# Designing a minibinder for a DUF309 domain protein, one change at a time

The target is a DUF309 domain-containing protein from Ignavibacteria, and the sequence shown may be only one domain of it.

Target sequence: MFKQIEEGVKLFNEHDFFAAHDFFENLWMNAESSDRLFFQGMLQISVGGYHLLNQNYKGSLSQYKKGTEKLTNYLPDYKGIQLDILLQKIDNIIQDLEIYFSQGKIEITSNKIPKIEKI

The binder is a minibinder of 63 residues.

Starting binder: MSFNAMLDGMSPAAQRVAIRARLRETDPVYLAVQLERGGDDDERLDRMMDERYDLGQRLKRLQ

Computed backbone of the complex, before any changes:
């Protein structure tokens, strides 16, 4: 439940994305099969945030897309967090990144990175 | 010879060391920096993540 992921959520919301990905990856490597895609998705959106902050937009886009794809298997909520809200806001970032690569003139900012919200 | 086949020839202690080193080399943060966009890049990343998961599970069994 939420207690299991609480530290990772806190790190994610502080934008400590390297630590967040490391936290979720540890859970992922130890996960039961039913949770495998959830933890992989959480680690991937953390890596997406890391690269967004470091202006590696290719890495950010790739990881956000892969992570959100996996997390759709757990909609709308899982382990005490509101995934539907989280994925909607990350999808807005994905759309901005896709425009950036297709047109090259849009500014990419990190202020759209959402906080993970509890139910 | 695959990495897993190499591990099968090692003591449990040596396997833990080798797995931890491999996991450091294939950190998702680092791999995402190295990858180029494209369908083949996506599939390769997925295979590398599958390998990392399997190695994590193997490492847990060696505890």

Every structure and outcome below is computed, not measured: these are predictions of binding, read from a model's own scoring of the interface, and nobody yet knows whether any of these designs binds.

## Trial 1: glycine 56 to alanine

Residue 56 of the binder lies in helix 4. The model does not settle on a binding position for the starting design, so what Gly56 touches on the target is unknown. The change adds a single methyl group, and alanine usually suits a helix better than glycine does.

Predicted binding is unchanged, and the starting design remains the current lead. The mutant has no trustworthy position on the target either, so its contacts cannot explain the result.

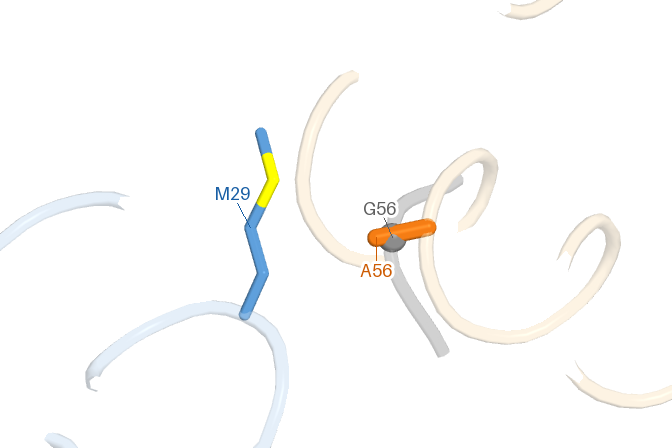
Glycine 56 to alanine in close-up, with the old residue in gray, the new one in orange and the target's Met29 in blue. Here and below, any dashes link polar atoms that lie close in one sampled model; the discussion ignores those that don't recur across predictions.

## Trial 2: aspartate 42 to glutamate

Asp42 is also in helix 4, and its contacts are equally unknown at this stage. Glutamate keeps the negative charge but carries it on a side chain one carbon longer.

The change is predicted to be tolerated, with no real gain or loss, so Asp42 stays. Again the mutant's placement is too uncertain to interpret. All that can be said is that the charge is the same in both versions.

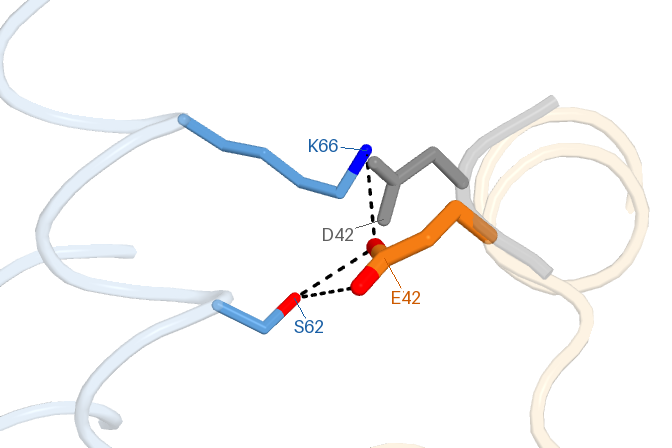
Aspartate 42 to glutamate, shown with the target's Ser62 and Lys66.

## Trial 3: arginine 52 to lysine

Another helix 4 position, and another swap that preserves charge: both side chains are long and positive. Where Arg52 sits against the target is not reliably predicted.

The mutant scores above the starting design and becomes the current lead, so Lys52 is carried forward. The model now gives a clear interface, in which Lys52 forms a salt bridge with the target's Glu25 and lies against Trp28 and Met29. A positive charge plausibly suits the spot beside Glu25, but arginine has one too, so the contacts don't show why lysine does better.

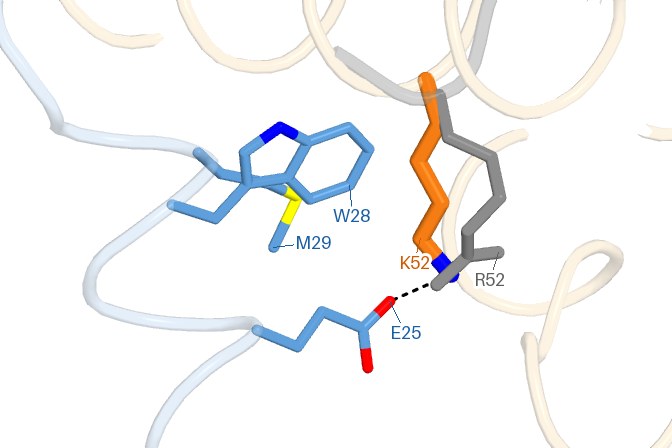
Arginine 52 to lysine, beside the target's Glu25, Trp28 and Met29.

## Trial 4: aspartate 27 to glycine

Asp27 sits in the loop before helix 3. In the current lead it hydrogen-bonds to the target's His21, though its negative charge is also close to that of Glu25. Glycine removes the side chain, and with it both the bond and the repulsion.

By the model, this mutant is less likely to bind, and Asp27 is kept. Gly27 has no lasting contact with the target. Nearby, the backbone hydrogen bonds from Val29 to His51 and from Ala32 to Asn56 disappear as well. The likely reason is that the bond to His21 is worth more than relief from Glu25.

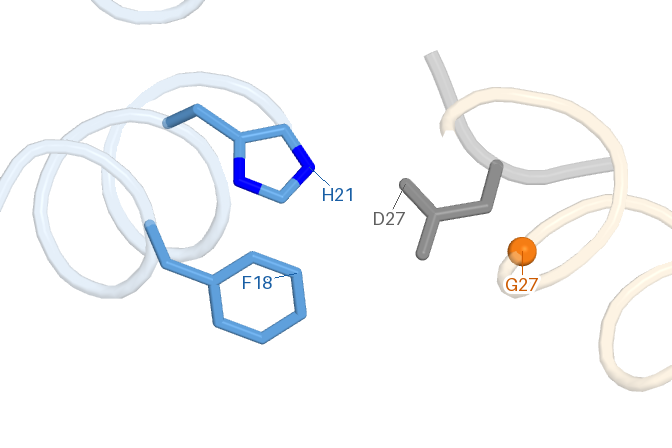
Aspartate 27 to glycine, near the target's Phe18 and His21.

## Trial 5: glutamate 36 to arginine

Glu36 is in the loop that follows helix 3, where it rests against the target's Asn56. Arginine reverses the charge and reaches further.

The predicted effect is neither positive nor negative, so Glu36 stays. Arg36 still touches Asn56 and adds a hydrogen bond to the backbone of the target's Asn54, while the binder's Leu35 comes to rest on Gly59. These extra contacts bring no predicted benefit, which suggests that the charge at position 36 matters little here.

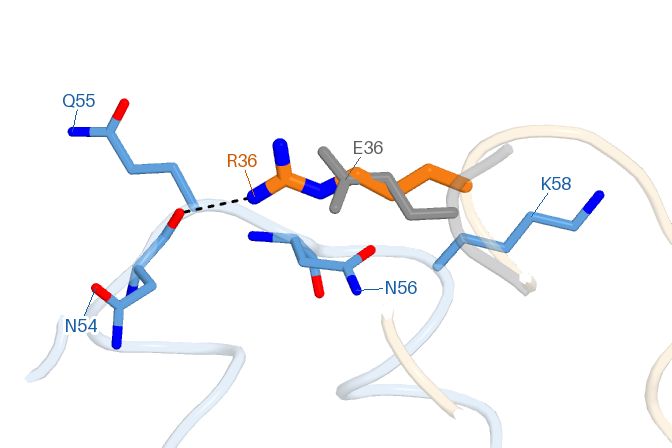
Glutamate 36 to arginine, with the target's Asn54, Gln55, Asn56 and Lys58.

## Trial 6: methionine 49 to threonine

Met49, in helix 4, lies against the target's Trp28. Threonine is shorter and more polar.

Predicted binding is reduced, and Met49 remains. Thr49 still touches Trp28, but the whole binder shifts. Tyr30 gains contact and a hydrogen bond with the target's Glu25, and Gln34 gains a hydrogen bond to His21. In exchange, Leu23 leaves Met29, Pro28 leaves Glu25, and Asp27 gives up its bond to His21. Threonine probably offers too little greasy surface to hold the original arrangement against Trp28.

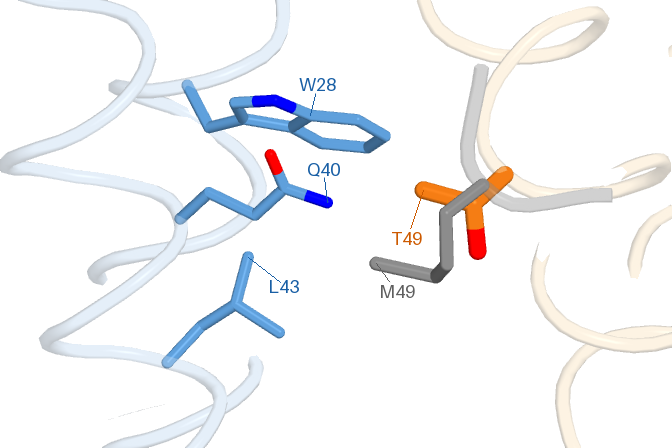
Methionine 49 to threonine, with the target's Trp28, Gln40 and Leu43.

## Trial 7: glutamate 36 to asparagine

Back to the loop, where Glu36 still rests on the target's Asn56. Asparagine is shorter and uncharged, but remains polar.

The mutant scores level with the current lead, which is kept. Asn36 touches the same target residue, Asn56. As with arginine, changing the charge makes no predicted difference.

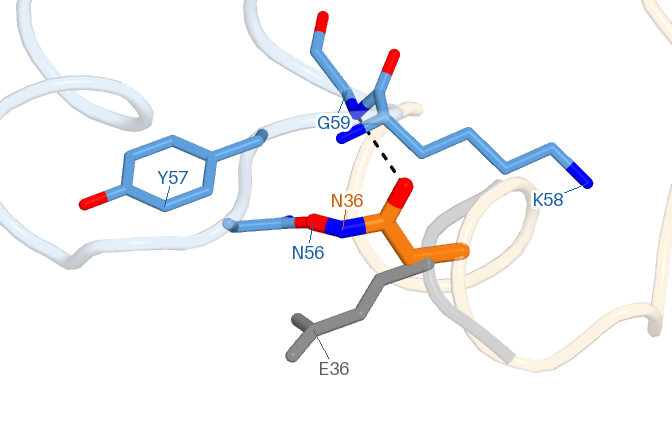
Glutamate 36 to asparagine, with the target's Asn56, Tyr57, Lys58 and Gly59.

## Trial 8: tyrosine 53 to lysine

Tyr53, in helix 4, lies against the target's Trp28 and Arg36, and its side chain hydrogen-bonds to the backbone of Ala31. Lysine swaps the aromatic ring for a flexible, positively charged chain.

This is predicted to be strongly damaging, so Tyr53 stays. The model no longer finds a dependable position for the binder, which leaves no new contacts to read. A likely reason is that lysine cannot replace the ring against Trp28, and brings a positive charge towards Arg36.

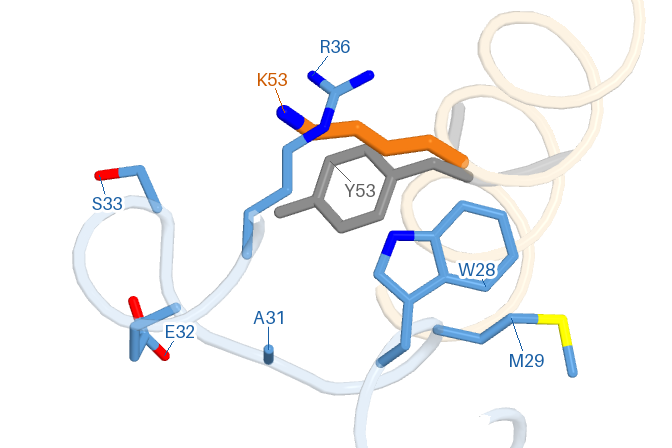
Tyrosine 53 to lysine, the mutant laid onto the earlier design's pose, with the target's Trp28, Met29, Ala31, Glu32, Ser33 and Arg36.

## Trial 9: aspartate 40 to phenylalanine

Asp40 is in the loop leading to helix 4 and has no lasting contact with the target. Phenylalanine replaces a small charged side chain with a large greasy one.

The model rates this mutant far more likely to bind, and Phe40 joins Lys52 in the new current lead. Yet Phe40 doesn't hold on to the target either, and the backbone hydrogen bond from Ala32 to Asn56 is lost. The contacts therefore don't explain the gain. An effect within the binder itself is possible, but nothing here shows it.

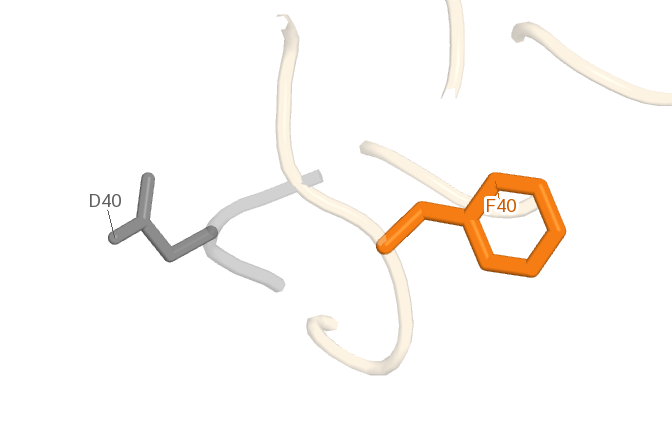
Aspartate 40 to phenylalanine, with the old binder laid onto the new pose and no target residue close enough to draw.

## Trial 10: leucine 35 to phenylalanine

Leu35 is in the loop after helix 3, and its backbone hydrogen-bonds to the target's Lys58. Phenylalanine is bulkier and aromatic.

The mutant scores far below the current lead, so Leu35 is retained. Phe35 lies against the target's Lys58 and Ser62, but the backbone bond to Lys58 is gone. Elsewhere, Lys52 gains contact with Glu25, and Leu45 loses its contact with Lys66. The larger ring may simply fit this part of the interface poorly.

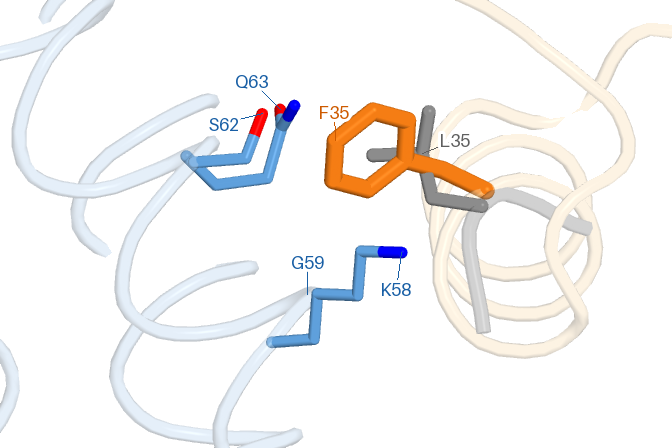
Leucine 35 to phenylalanine, with the target's Lys58, Gly59, Ser62 and Gln63.

## Trial 11: aspartate 27 to glutamine

Asp27 still pairs with the target's His21 and still sits near the like charge of Glu25. Glutamine is longer and neutral, yet able to hydrogen-bond.

Binding is predicted to be weaker, and Asp27 stays. Gln27 makes only glancing contact with Phe18, and the bond to His21 is missing. Being able to hydrogen-bond is apparently not enough: the side chain also has to suit the site.

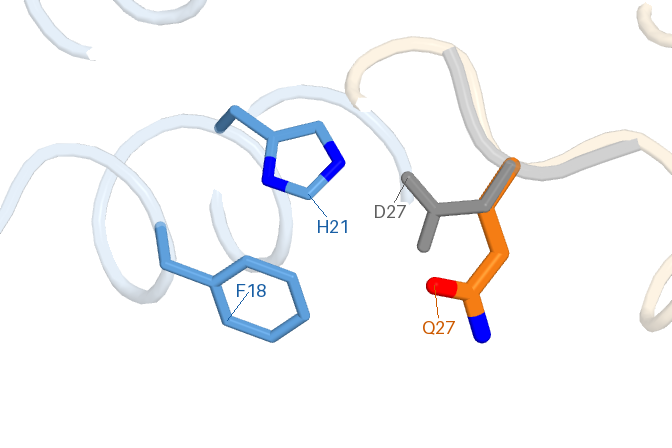
Aspartate 27 to glutamine, with the target's Phe18 and His21.

## Trial 12: valine 29 to alanine

Val29, in helix 3, nestles among the target's Phe18, His21, Val47 and Tyr50, while its backbone hydrogen-bonds to His51. Alanine trims the side chain to one methyl group.

The model scores this mutant below the current lead, so Val29 is kept. Ala29 has no lasting contact with the target, and the binder shifts. Tyr30 now meets Glu25 and Gln34 bonds to His21, while Leu23 loses Met29 and Asp27 loses His21. Alanine is probably too small to fill the greasy site that valine occupies.

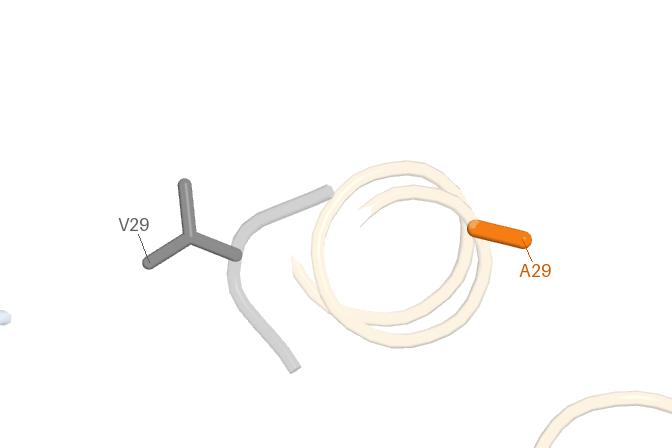
Valine 29 to alanine, with the old binder laid onto the new pose and no target residue close enough to draw.

## Trial 13: aspartate 27 to glutamate

Here the negative charge beside the target's His21 and Glu25 is preserved, but on a longer side chain.

The predicted effect is strongly negative, and Asp27 remains in place. Glu27 has no hydrogen bond to His21, and its charge now lies near two target acids, Asp22 and Glu25. Repulsion without a compensating bond is a reasonable explanation.

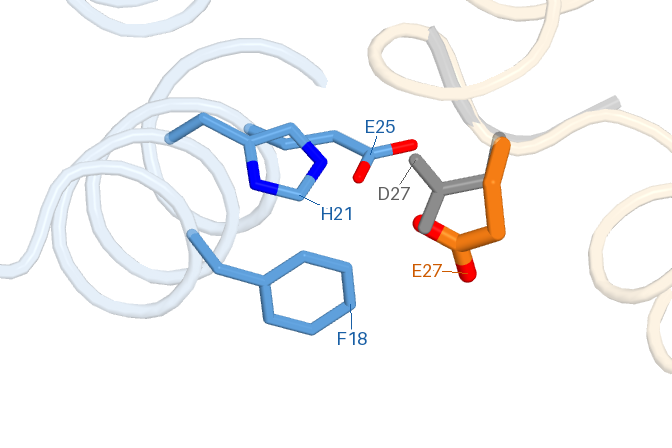
Aspartate 27 to glutamate, with the target's Phe18, His21 and Glu25.

## Trial 14: valine 29 to leucine

This change goes the other way from alanine, enlarging the side chain that sits among Phe18, His21, Val47 and Tyr50.

It is less likely to bind than the current lead, by the model, so Val29 stays. Leu29 keeps all four neighbors and the backbone bond to His51. Around it, Pro28 loses contact with His21 and Met49 with Leu43, although Glu36 gains a hydrogen bond to the backbone of Lys58 and Lys52 reaches Met29. The extra bulk may slightly upset the fit nearby.

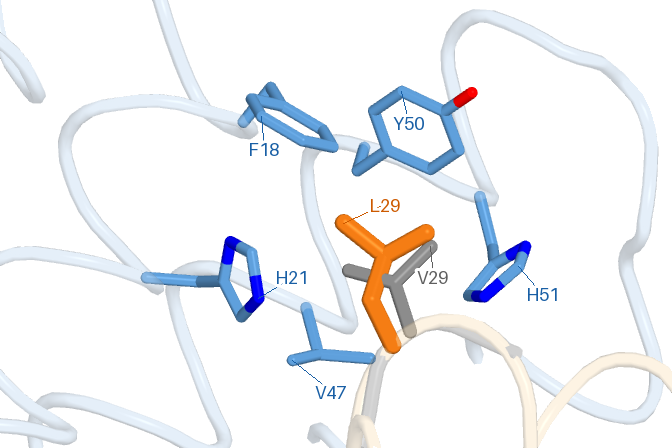
Valine 29 to leucine, with the target's Phe18, His21, Val47, Tyr50 and His51.

## Trial 15: glutamate 36 to glycine

In the current lead, Glu36 only brushes the target's Lys58 and Gly59. Glycine removes its side chain and charge altogether.

The change is predicted to be advantageous. Gly36 is carried forward, alongside Lys52 and Phe40. It has only a light contact with Lys58, and Met49 no longer rests against Leu43. Nothing in these contacts accounts for the improvement.

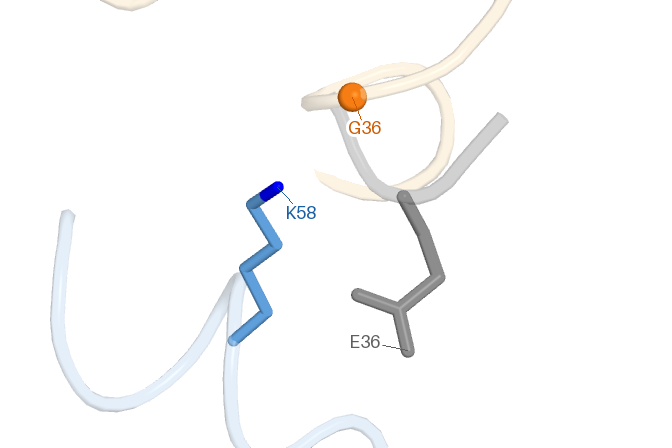
Glutamate 36 to glycine, with the old binder laid onto the new pose and the target's Lys58.

## Trial 16: leucine 35 to phenylalanine, with Gly36 present

The same change as in trial 10 now has a glycine next door. Leu35 makes light contact with the target's Lys58, Gly59 and Ser62.

Predicted binding is reduced, and Leu35 stays. The binder shifts so that Phe35 occupies the site among Phe18, His21, Val47 and Tyr50, where Val29 sits in the current lead. Tyr30 and Gln34 gain contacts with Glu25 and His21, while Leu23 and Asp27 lose theirs with Met29 and His21. The aromatic ring probably favors this greasy site, at the cost of the better-scoring arrangement.

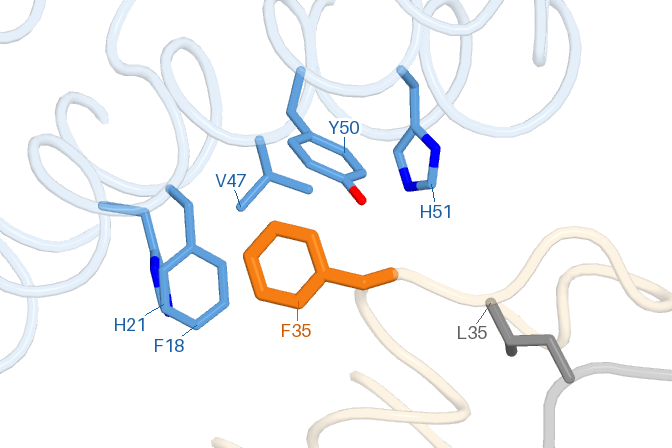
Leucine 35 to phenylalanine beside Gly36, with the old binder laid onto the new pose and the target's Phe18, His21, Val47, Tyr50 and His51.

## Trial 17: leucine 35 to isoleucine

Isoleucine has the same number of atoms as leucine and is just as greasy, but branches closer to the backbone.

The model places this mutant far below the current lead, and Leu35 is kept. Ile35 actually sits more firmly against Lys58 and Ser62, and Lys52 gains contact with Met29. The contacts don't explain so large a drop.

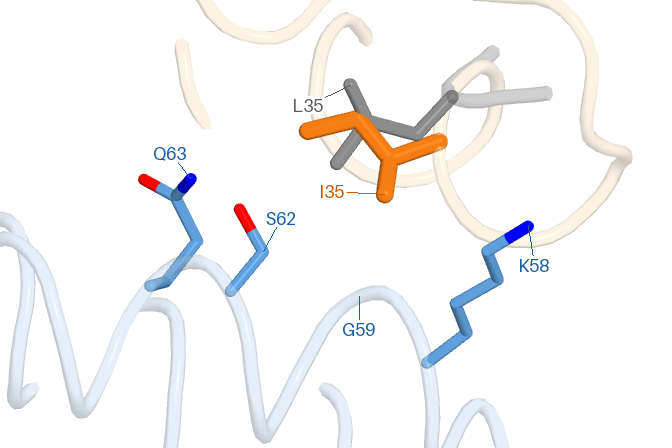
Leucine 35 to isoleucine, with the target's Lys58, Gly59, Ser62 and Gln63.

## Trial 18: leucine 35 to threonine

Threonine is smaller than leucine and partly polar, in a place where Leu35 has only light contacts.

This too scores below the current lead, so Leu35 remains. The binder shifts, leaving Thr35 against the target's Tyr50. Tyr30 gains Glu25 and Leu31 gains Phe18, but Leu23 loses Met29 and Asp27 loses its bond to His21. Threonine's smaller greasy surface may not hold the original arrangement.

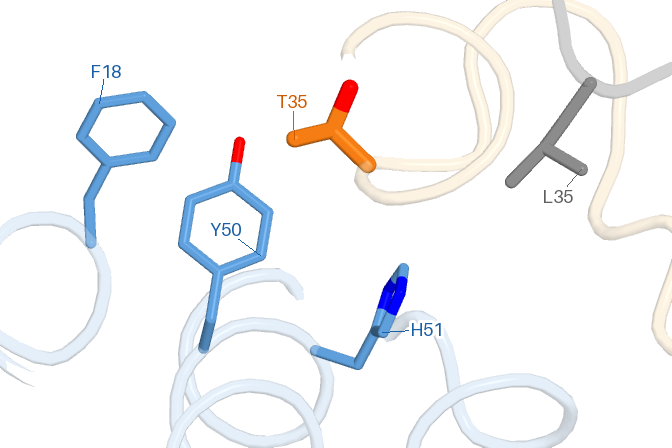
Leucine 35 to threonine, with the old binder laid onto the new pose and the target's Phe18, Tyr50 and His51.

## Trial 19: aspartate 42 to glutamate, with a defined interface

This change was also tried in trial 2, but now the contacts are visible. Asp42 hydrogen-bonds to the target's Ser62, and both touches and forms a salt bridge with Lys66.

Predicted binding is unchanged, and Asp42 stays. Glu42 keeps the bond to Ser62 and the contact with Lys66, though the salt bridge is no longer seen; Met49 gains contact with Leu43. The shared negative charge probably explains why either residue is tolerated.

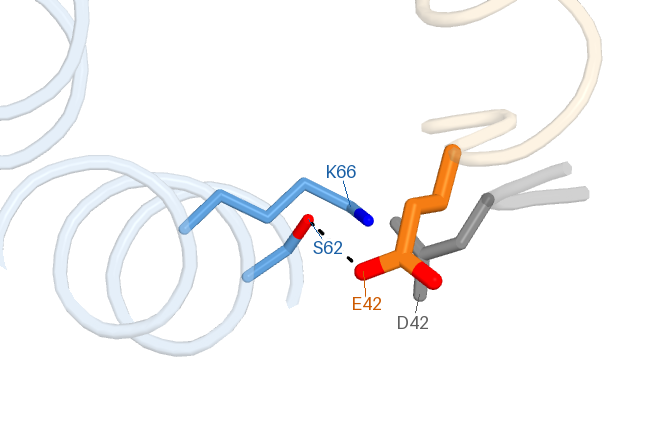
Aspartate 42 to glutamate, with the target's Ser62 and Lys66.

## The best design

The overall best is the lead from trial 15, which combines Lys52, Phe40 and Gly36. It scores far above the starting design, and its modelled interface is well defined.

Final binder: MSFNAMLDGMSPAAQRVAIRARLRETDPVYLAVQLGRGGFDDERLDRMMDEKYDLGQRLKRLQ

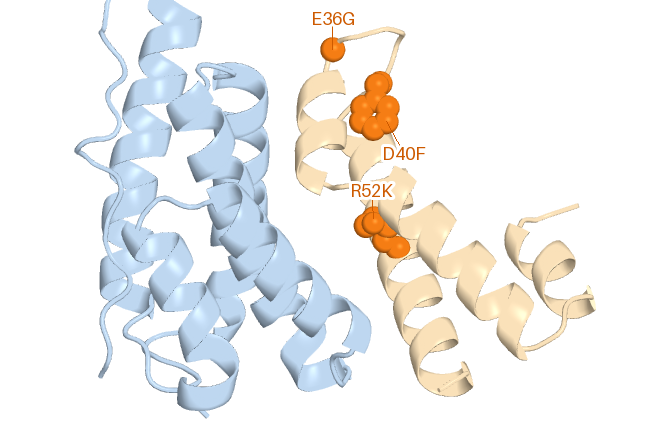
The whole final complex, with the target in pale blue, the binder in pale orange and the side chains that differ from the start as orange spheres.

## What this target wants from a binder

The predictions favor a compact greasy side chain at position 29, among the target's Phe18, His21 and Tyr50. Valine outscores both the smaller alanine and the larger leucine. Beside it, position 27 favors aspartate, which bonds to His21. Glycine, glutamine and glutamate all lose that bond and score lower, so a similar charge or polarity is no substitute.

Around the target's Trp28, the predictions favor methionine at 49 over threonine, and tyrosine at 53 over lysine. Lysine is favored at 52, where it pairs with Glu25, although its advantage over arginine is unexplained.

Near Lys66, a negative charge at 42 suits the target, whether from aspartate or glutamate. Asp46 also pairs with Lys66, Asp50 with Arg36, and Lys60 with Glu32, but those three positions were never varied, so their importance is untested.

The loop is harder to explain. Leucine at 35 outscores phenylalanine, isoleucine and threonine, even where the replacements make firmer contact. Phenylalanine at 40 and glycine at 36 are favored without any clear contact to account for them. Arginine and asparagine at 36 made no difference, but they were tried before Phe40 was in place, so they can't be compared directly with glycine.

What to avoid, by these predictions, is lysine in place of Tyr53, a longer acid in place of Asp27, and the assumption that more contacts mean a better score. Several mutants gained contacts with Glu25 or His21 while the binder shifted, and every one of them scored lower.